Substitutions in an antibody Fv designed against cingulin

The target is a Streptococcus iniae protein annotated as cingulin, and the sequence used here may be just one domain of it.

Target sequence: MGKLEDIYKTLKQKEDALETLENRFHARERERSDSYAELDHRRSQLELAIQDIYASANHFLHQEESINEESYSSLNRLVEMFQVELDEEYEREFRTLSLQEDDERQEYLKAHNRLEMSIEDLYRQKQELE

The binder is an antibody Fv with this starting sequence: VH: QVQLQESGPGLVAPSQSLSITCTVSGFDLSLSYVNWVRQPPGKGLEWLGMIEPDDITSYNSALKSRLSISKDNSKSQVFLKMNSLHTDDTARYYCAREENQALGYWGQGTTVTVSS VL: DIVLTQSPASLSASVGETVTITCRASGNIYKALAWYQQKQGKSPQLLVYYADNLADGVPSRFSGSGSGTQYSLKINSLQPDDFGSYYCQHSFGDPWTFGGGTKLEIK

In silico complex, binder last:
Amino acid sequence: MGKLEDIYKTLKQKEDALETLENRFHARERERSDSYAELDHRRSQLELAIQDIYASANHFLHQEESINEESYSSLNRLVEMFQVELDEEYEREFRTLSLQEDDERQEYLKAHNRLEMSIEDLYRQKQELE
Amino acid sequence: QVQLQESGPGLVAPSQSLSITCTVSGFDLSLSYVNWVRQPPGKGLEWLGMIEPDDITSYNSALKSRLSISKDNSKSQVFLKMNSLHTDDTARYYCAREENQALGYWGQGTTVTVSS
Amino acid sequence: DIVLTQSPASLSASVGETVTITCRASGNIYKALAWYQQKQGKSPQLLVYYADNLADGVPSRFSGSGSGTQYSLKINSLQPDDFGSYYCQHSFGDPWTFGGGTKLEIK
């Protein structure tokens, strides 16, 4: 019958949509994993840069006749300030990525459940025609 | 913050076509179910149809031959088109986002008057 | 198509009273029923989904119940802000349909 045929067509469409939804979510999971890895890489590169600055400045201060403890203390405070800033920025970006991940997972779970319920409702409609 | 806003022509002549745009924000339209509902002056709510994440559409049985729902995910817009207008099509038109198979978030609606 | 019949069509009640609005479906809708409130000049607002789940931000004096073909919305201790129109709506299969509405007037 035309109505039963329409139900089978719609079931096929929704089952295909379910598979598409799952594939899109898994692709997004890989993109998020790449984003976390990029964040960690950036943090590592910046820590190495801070270390290089400290080593260079320390070497320069050691070679100057006018060295005093205040010069070394000022270098140490500056490096600590850079490290604190790096740590704070890392935590801020990590939190942003984590919140995006939680939101996307919740939206996926809602969409998946909604589509499964629609498929279940179609099976109930089919049963009532039979 | 979830928001929907309808924009339509206001006044339309009989036998012409109606086009209404629903602009959304605060949610991912590509994962969302959006419905259209209308309300004639002083009357009840009438469901018009919906569009699903993968562009599957469903329509009010009595109006199906005259309705078309589409969307553009990149513009965060949903479109309603209705052909062959009658004066009985005069109503306030709403778009609404579904939550738990119910209409949890509504636009403010746009009034369309069909008159010669 | 499933037809929803709301009763009463209109209702007058005093602040502090308890009222019940009913929605009868022409076929089993498996608790796929929502209730909406619409105040004069405003968009509808969701009150209840899946027959008996309260939407976020809705006062606990509202409650929904029912199964099969018979559903109800109960409003305990009416407040002045509760007057307006109430609609039921089913989401079991295509098409979705609304009930005819119930106008609640406060005495």

The site is helical and draws on two stretches of the target, Gln13 to Arg28 and Glu104 to Glu128. It is rich in charged residues, with hydrophobic ones such as Leu21, Phe25 and Met117 among them. Residues are numbered sequentially along each chain, not by an antibody numbering scheme.

All structures and outcomes here are computed predictions, and none has been measured. Each variant is made from, and compared with, the best design so far, called the incumbent.

Heavy-chain Glu98, in CDR-H3, lies against target Arg114 and forms a salt bridge with it. What does the substitution E98Y do?

Result: The variant ranks worse and cannot be placed on the target with confidence. Tyrosine can stack against arginine, but it is neutral and bulkier than glutamate, so the lost charge pairing is a likely cause.

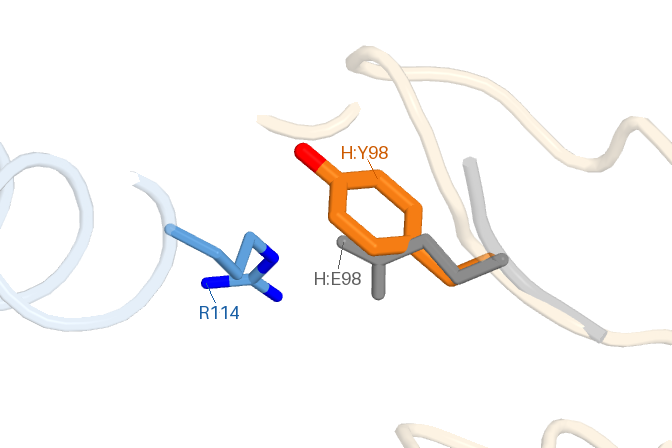
Heavy-chain E98Y near target Arg114, laid onto the incumbent's pose, with the old side chain gray, the new one orange and target residues blue. Dashes in these pictures mark polar contacts in a single prediction; the text counts only contacts that most of the models share.

The same Arg114 also touches heavy-chain Tyr33, in CDR-H1. How does Y33E fare?

Result: It is predicted to impair binding, and no reliable pose emerges. Although glutamate could in principle pair with the arginine, this position seems to need the broad surface of the ring more than a negative charge.

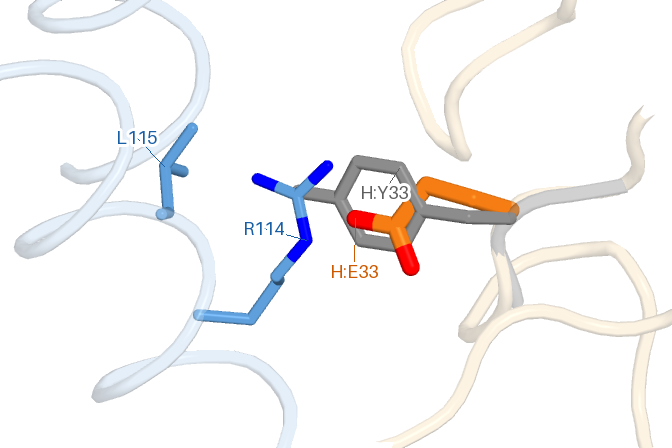
Heavy-chain Y33E overlaid on the incumbent's pose, with target Arg114 and Leu115.

In CDR-L1, light-chain Tyr30 rests against target Arg124 and hydrogen-bonds to Glu128. What happens with Y30V?

Result: The modelled interaction gets weaker, and the placement of the Fv becomes uncertain. Valine is short and has no hydroxyl, so it probably cannot replace either contact.

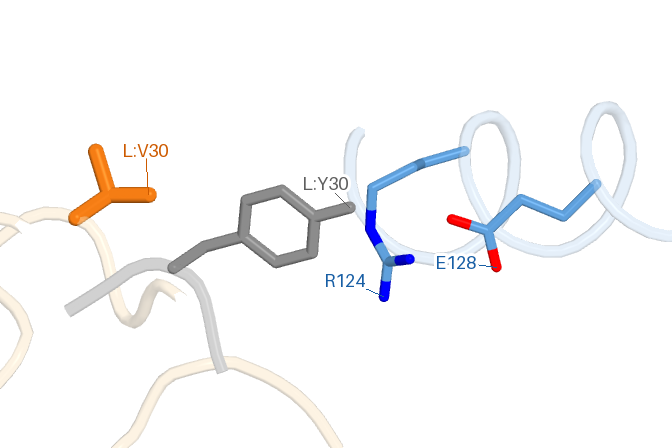
Light-chain Y30V, shown with target Arg124 and Glu128.

Heavy-chain Ile56, in CDR-H2, touches target Gln13. What is the effect of I56R?

Result: This variant ranks worse, with no dependable binding geometry. The neighbouring stretch of the target carries Lys9, Lys12 and Lys14, which may repel an added positive charge.

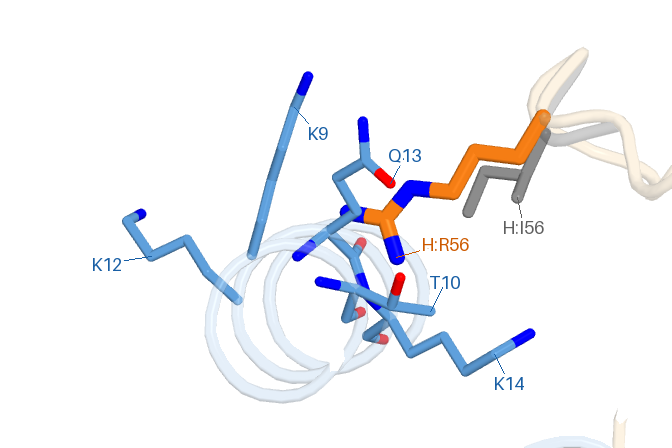
Heavy-chain I56R laid onto the incumbent's pose, with target Lys9, Thr10, Lys12, Gln13 and Lys14.

Light-chain Phe92, in CDR-L3, sits against target Asp121, Arg124 and Gln125. Does adding a hydroxyl through F92Y matter?

Result: The substitution is predicted to improve binding, and the variant becomes the incumbent. Tyrosine touches the same three residues. Its hydroxyl may suit these polar surroundings, but no new hydrogen bond is seen, so the contacts do not explain the gain.

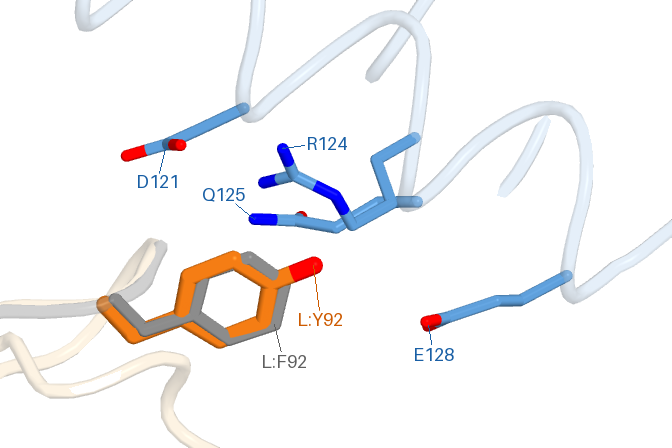
Light-chain F92Y among target Asp121, Arg124, Gln125 and Glu128.

Heavy-chain Ser30, in CDR-H1, has no consistent contact with the target. What comes of S30E?

Result: The ranking is essentially unchanged, and the incumbent stays. The new glutamate forms a salt bridge with target Arg24, while the one between heavy-chain Glu99 and target Lys110 disappears. The two changes may offset each other, which is a reason to inspect the whole interface after any substitution.

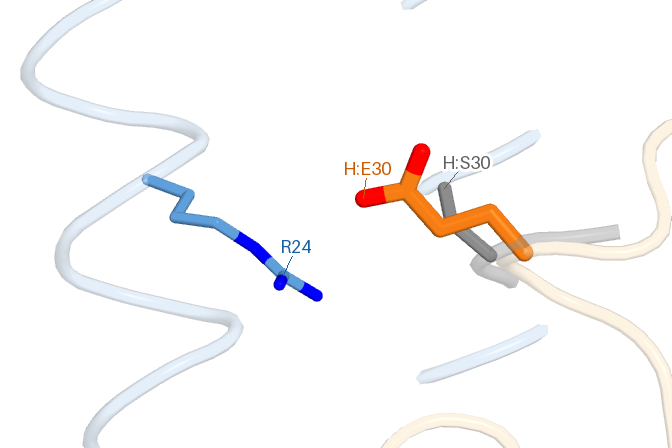
Heavy-chain S30E beside target Arg24.

Light-chain Ile29, in CDR-L1, also lacks a lasting contact with the target. Does I29V make a difference?

Result: The variant ranks about level with the incumbent and is not carried forward. Valine does not engage the target either, and the loop apparently tolerates one carbon fewer.

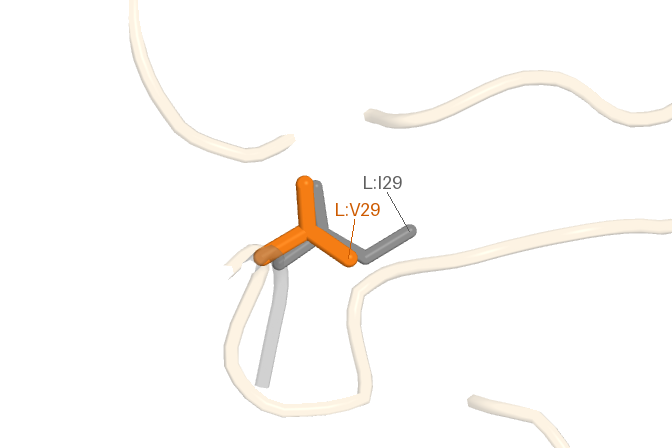
Light-chain I29V, with no target residue near enough to be drawn.

Heavy-chain Leu31, in CDR-H1, touches target Glu107. How does the design respond to L31F?

Result: The modelled interaction gets stronger, and this variant is the new incumbent. Phenylalanine contacts Leu21, Arg24, Phe25, Arg28, Glu107 and Tyr108, spanning both stretches of the site. Nearby, heavy-chain Asp28 gains a salt bridge with target Arg28 and a backbone hydrogen bond with Glu107, and heavy-chain Ser30 gains a backbone hydrogen bond with Arg24. The larger ring probably fills a partly hydrophobic hollow and helps seat the whole loop.

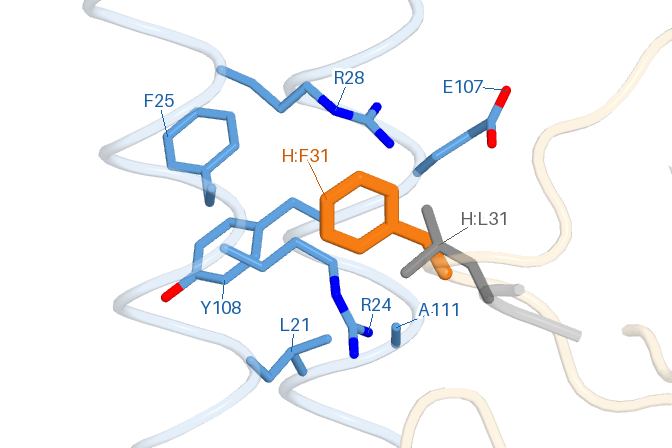
Heavy-chain L31F with target Leu21, Arg24, Phe25, Arg28, Glu107, Tyr108 and Ala111.

In CDR-H2, heavy-chain Glu52 forms a salt bridge with target Lys14. What follows from E52Q?

Result: The variant ranks far worse, and its position on the target is no longer well defined. Glutamine keeps nearly the same size and shape, which points to the negative charge as the feature that matters.

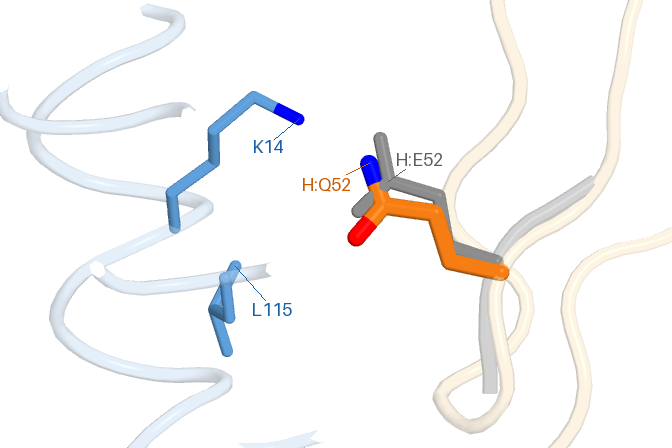
Heavy-chain E52Q overlaid on the incumbent's pose, with target Lys14 and Leu115.

Light-chain Tyr30 still meets target Arg124 and Glu128. What if Y30G removes its side chain?

Result: Binding is predicted to suffer. Glycine makes no stable contact, and light-chain Tyr92 also loses touch with target Asp121 and Gln125. Together with the valine variant, this suggests that Tyr30 both supplies its own contacts and helps hold the light chain against the helix.

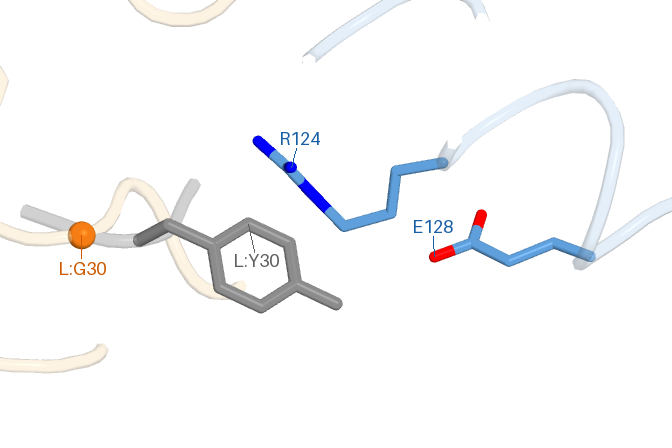
Light-chain Y30G, shown with target Arg124 and Glu128.

Heavy-chain Asp54, in CDR-H2, lies against target Ala17 and Thr20 and forms a salt bridge with Arg24. How does D54I compare?

Result: It ranks better and takes over as the incumbent. Isoleucine gives up the salt bridge, keeps the contacts with Ala17 and Thr20, and reaches Leu21. Heavy-chain Phe31 now also touches target Glu104, although heavy-chain Asp28 comes close to that same negative charge. Covering the largely nonpolar patch seems to be worth more than the ion pair, perhaps because aspartate is costly to shield from water there.

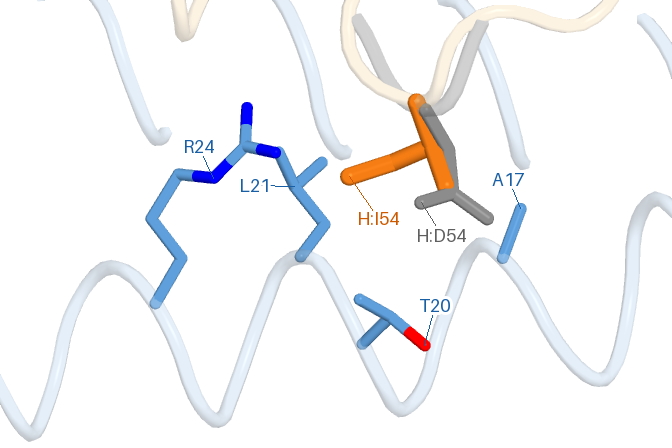
Heavy-chain D54I with target Ala17, Thr20, Leu21 and Arg24.

Next door, heavy-chain Pro53 makes a backbone hydrogen bond with target Arg24. What does P53T bring?

Result: The modelled interaction weakens. Threonine keeps the hydrogen bond, so the contacts offer no explanation. One possibility is that proline's rigidity helps maintain the shape of CDR-H2.

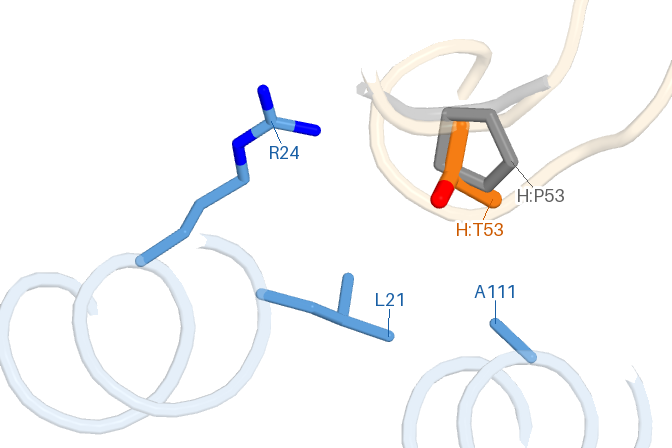
Heavy-chain P53T near target Leu21, Arg24 and Ala111.

In the current incumbent, heavy-chain Tyr33 lies against target Ala111 and Arg114 and hydrogen-bonds to the backbone of Ala111. How does Y33E fare in this setting?

Result: It is predicted to impair binding severely, again leaving no trustworthy pose. Glutamate lacks the ring and cannot ordinarily donate a hydrogen bond as the hydroxyl can. It may also clash in charge with heavy-chain Glu98, which already pairs with Arg114.

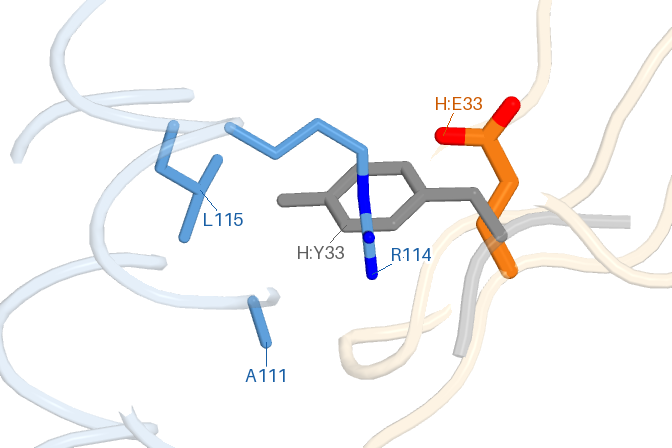
Heavy-chain Y33E with target Ala111, Arg114 and Leu115.

Heavy-chain Glu52 remains paired with target Lys14. What happens when E52K reverses its charge?

Result: The variant ranks far below the incumbent and has no convincing placement. Lysine would face another lysine, but since neutral glutamine also does very poorly, losing the salt bridge may be explanation enough.

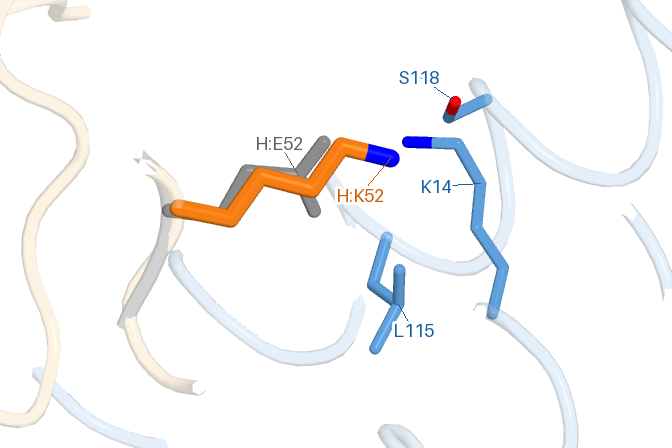
Heavy-chain E52K laid onto the incumbent's pose, with target Lys14, Leu115 and Ser118.

The best design overall carries light-chain F92Y and heavy-chain L31F and D54I. It ranks far better than the starting design, and its interface is predicted with moderate confidence.

Final sequence: VH: QVQLQESGPGLVAPSQSLSITCTVSGFDLSFSYVNWVRQPPGKGLEWLGMIEPIDITSYNSALKSRLSISKDNSKSQVFLKMNSLHTDDTARYYCAREENQALGYWGQGTTVTVSS VL: DIVLTQSPASLSASVGETVTITCRASGNIYKALAWYQQKQGKSPQLLVYYADNLADGVPSRFSGSGSGTQYSLKINSLQPDDFGSYYCQHSYGDPWTFGGGTKLEIK

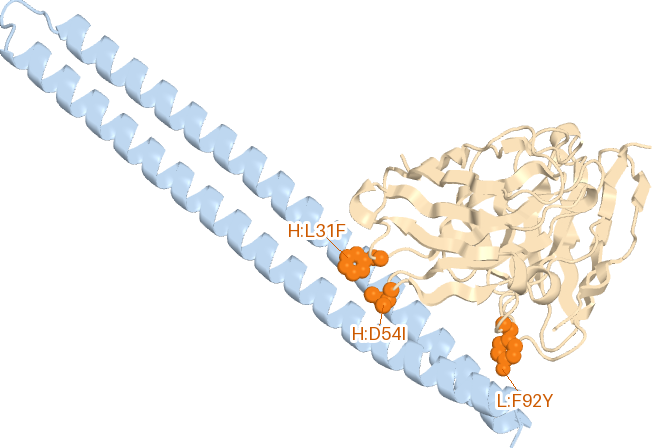
The whole final complex, with the target pale blue, the binder pale orange and the side chains that differ from the start as orange spheres.

For this target, the predictions favor hydrophobic side chains around Leu21: an aromatic ring at heavy-chain position 31, reaching Phe25 and Tyr108, and isoleucine at heavy-chain position 54, covering Ala17 and Thr20. They favor glutamate at heavy-chain position 52, facing Lys14, and at heavy-chain position 98, facing Arg114. Tyrosine is preferred at heavy-chain position 33, against Ala111 and Arg114, and at light-chain positions 30 and 92, along the stretch from Asp121 to Glu128. Heavy-chain Pro53 and Ile56 are worth keeping, though each is compared with only one alternative.

The predictions argue against neutralizing or reversing the charge opposite Lys14, replacing the contacting tyrosines with small or acidic residues, and placing arginine beside the lysines near Gln13. Nor do they reward every salt bridge: at Arg24, adding one brings no net gain, and trading one for hydrophobic contact ranks better.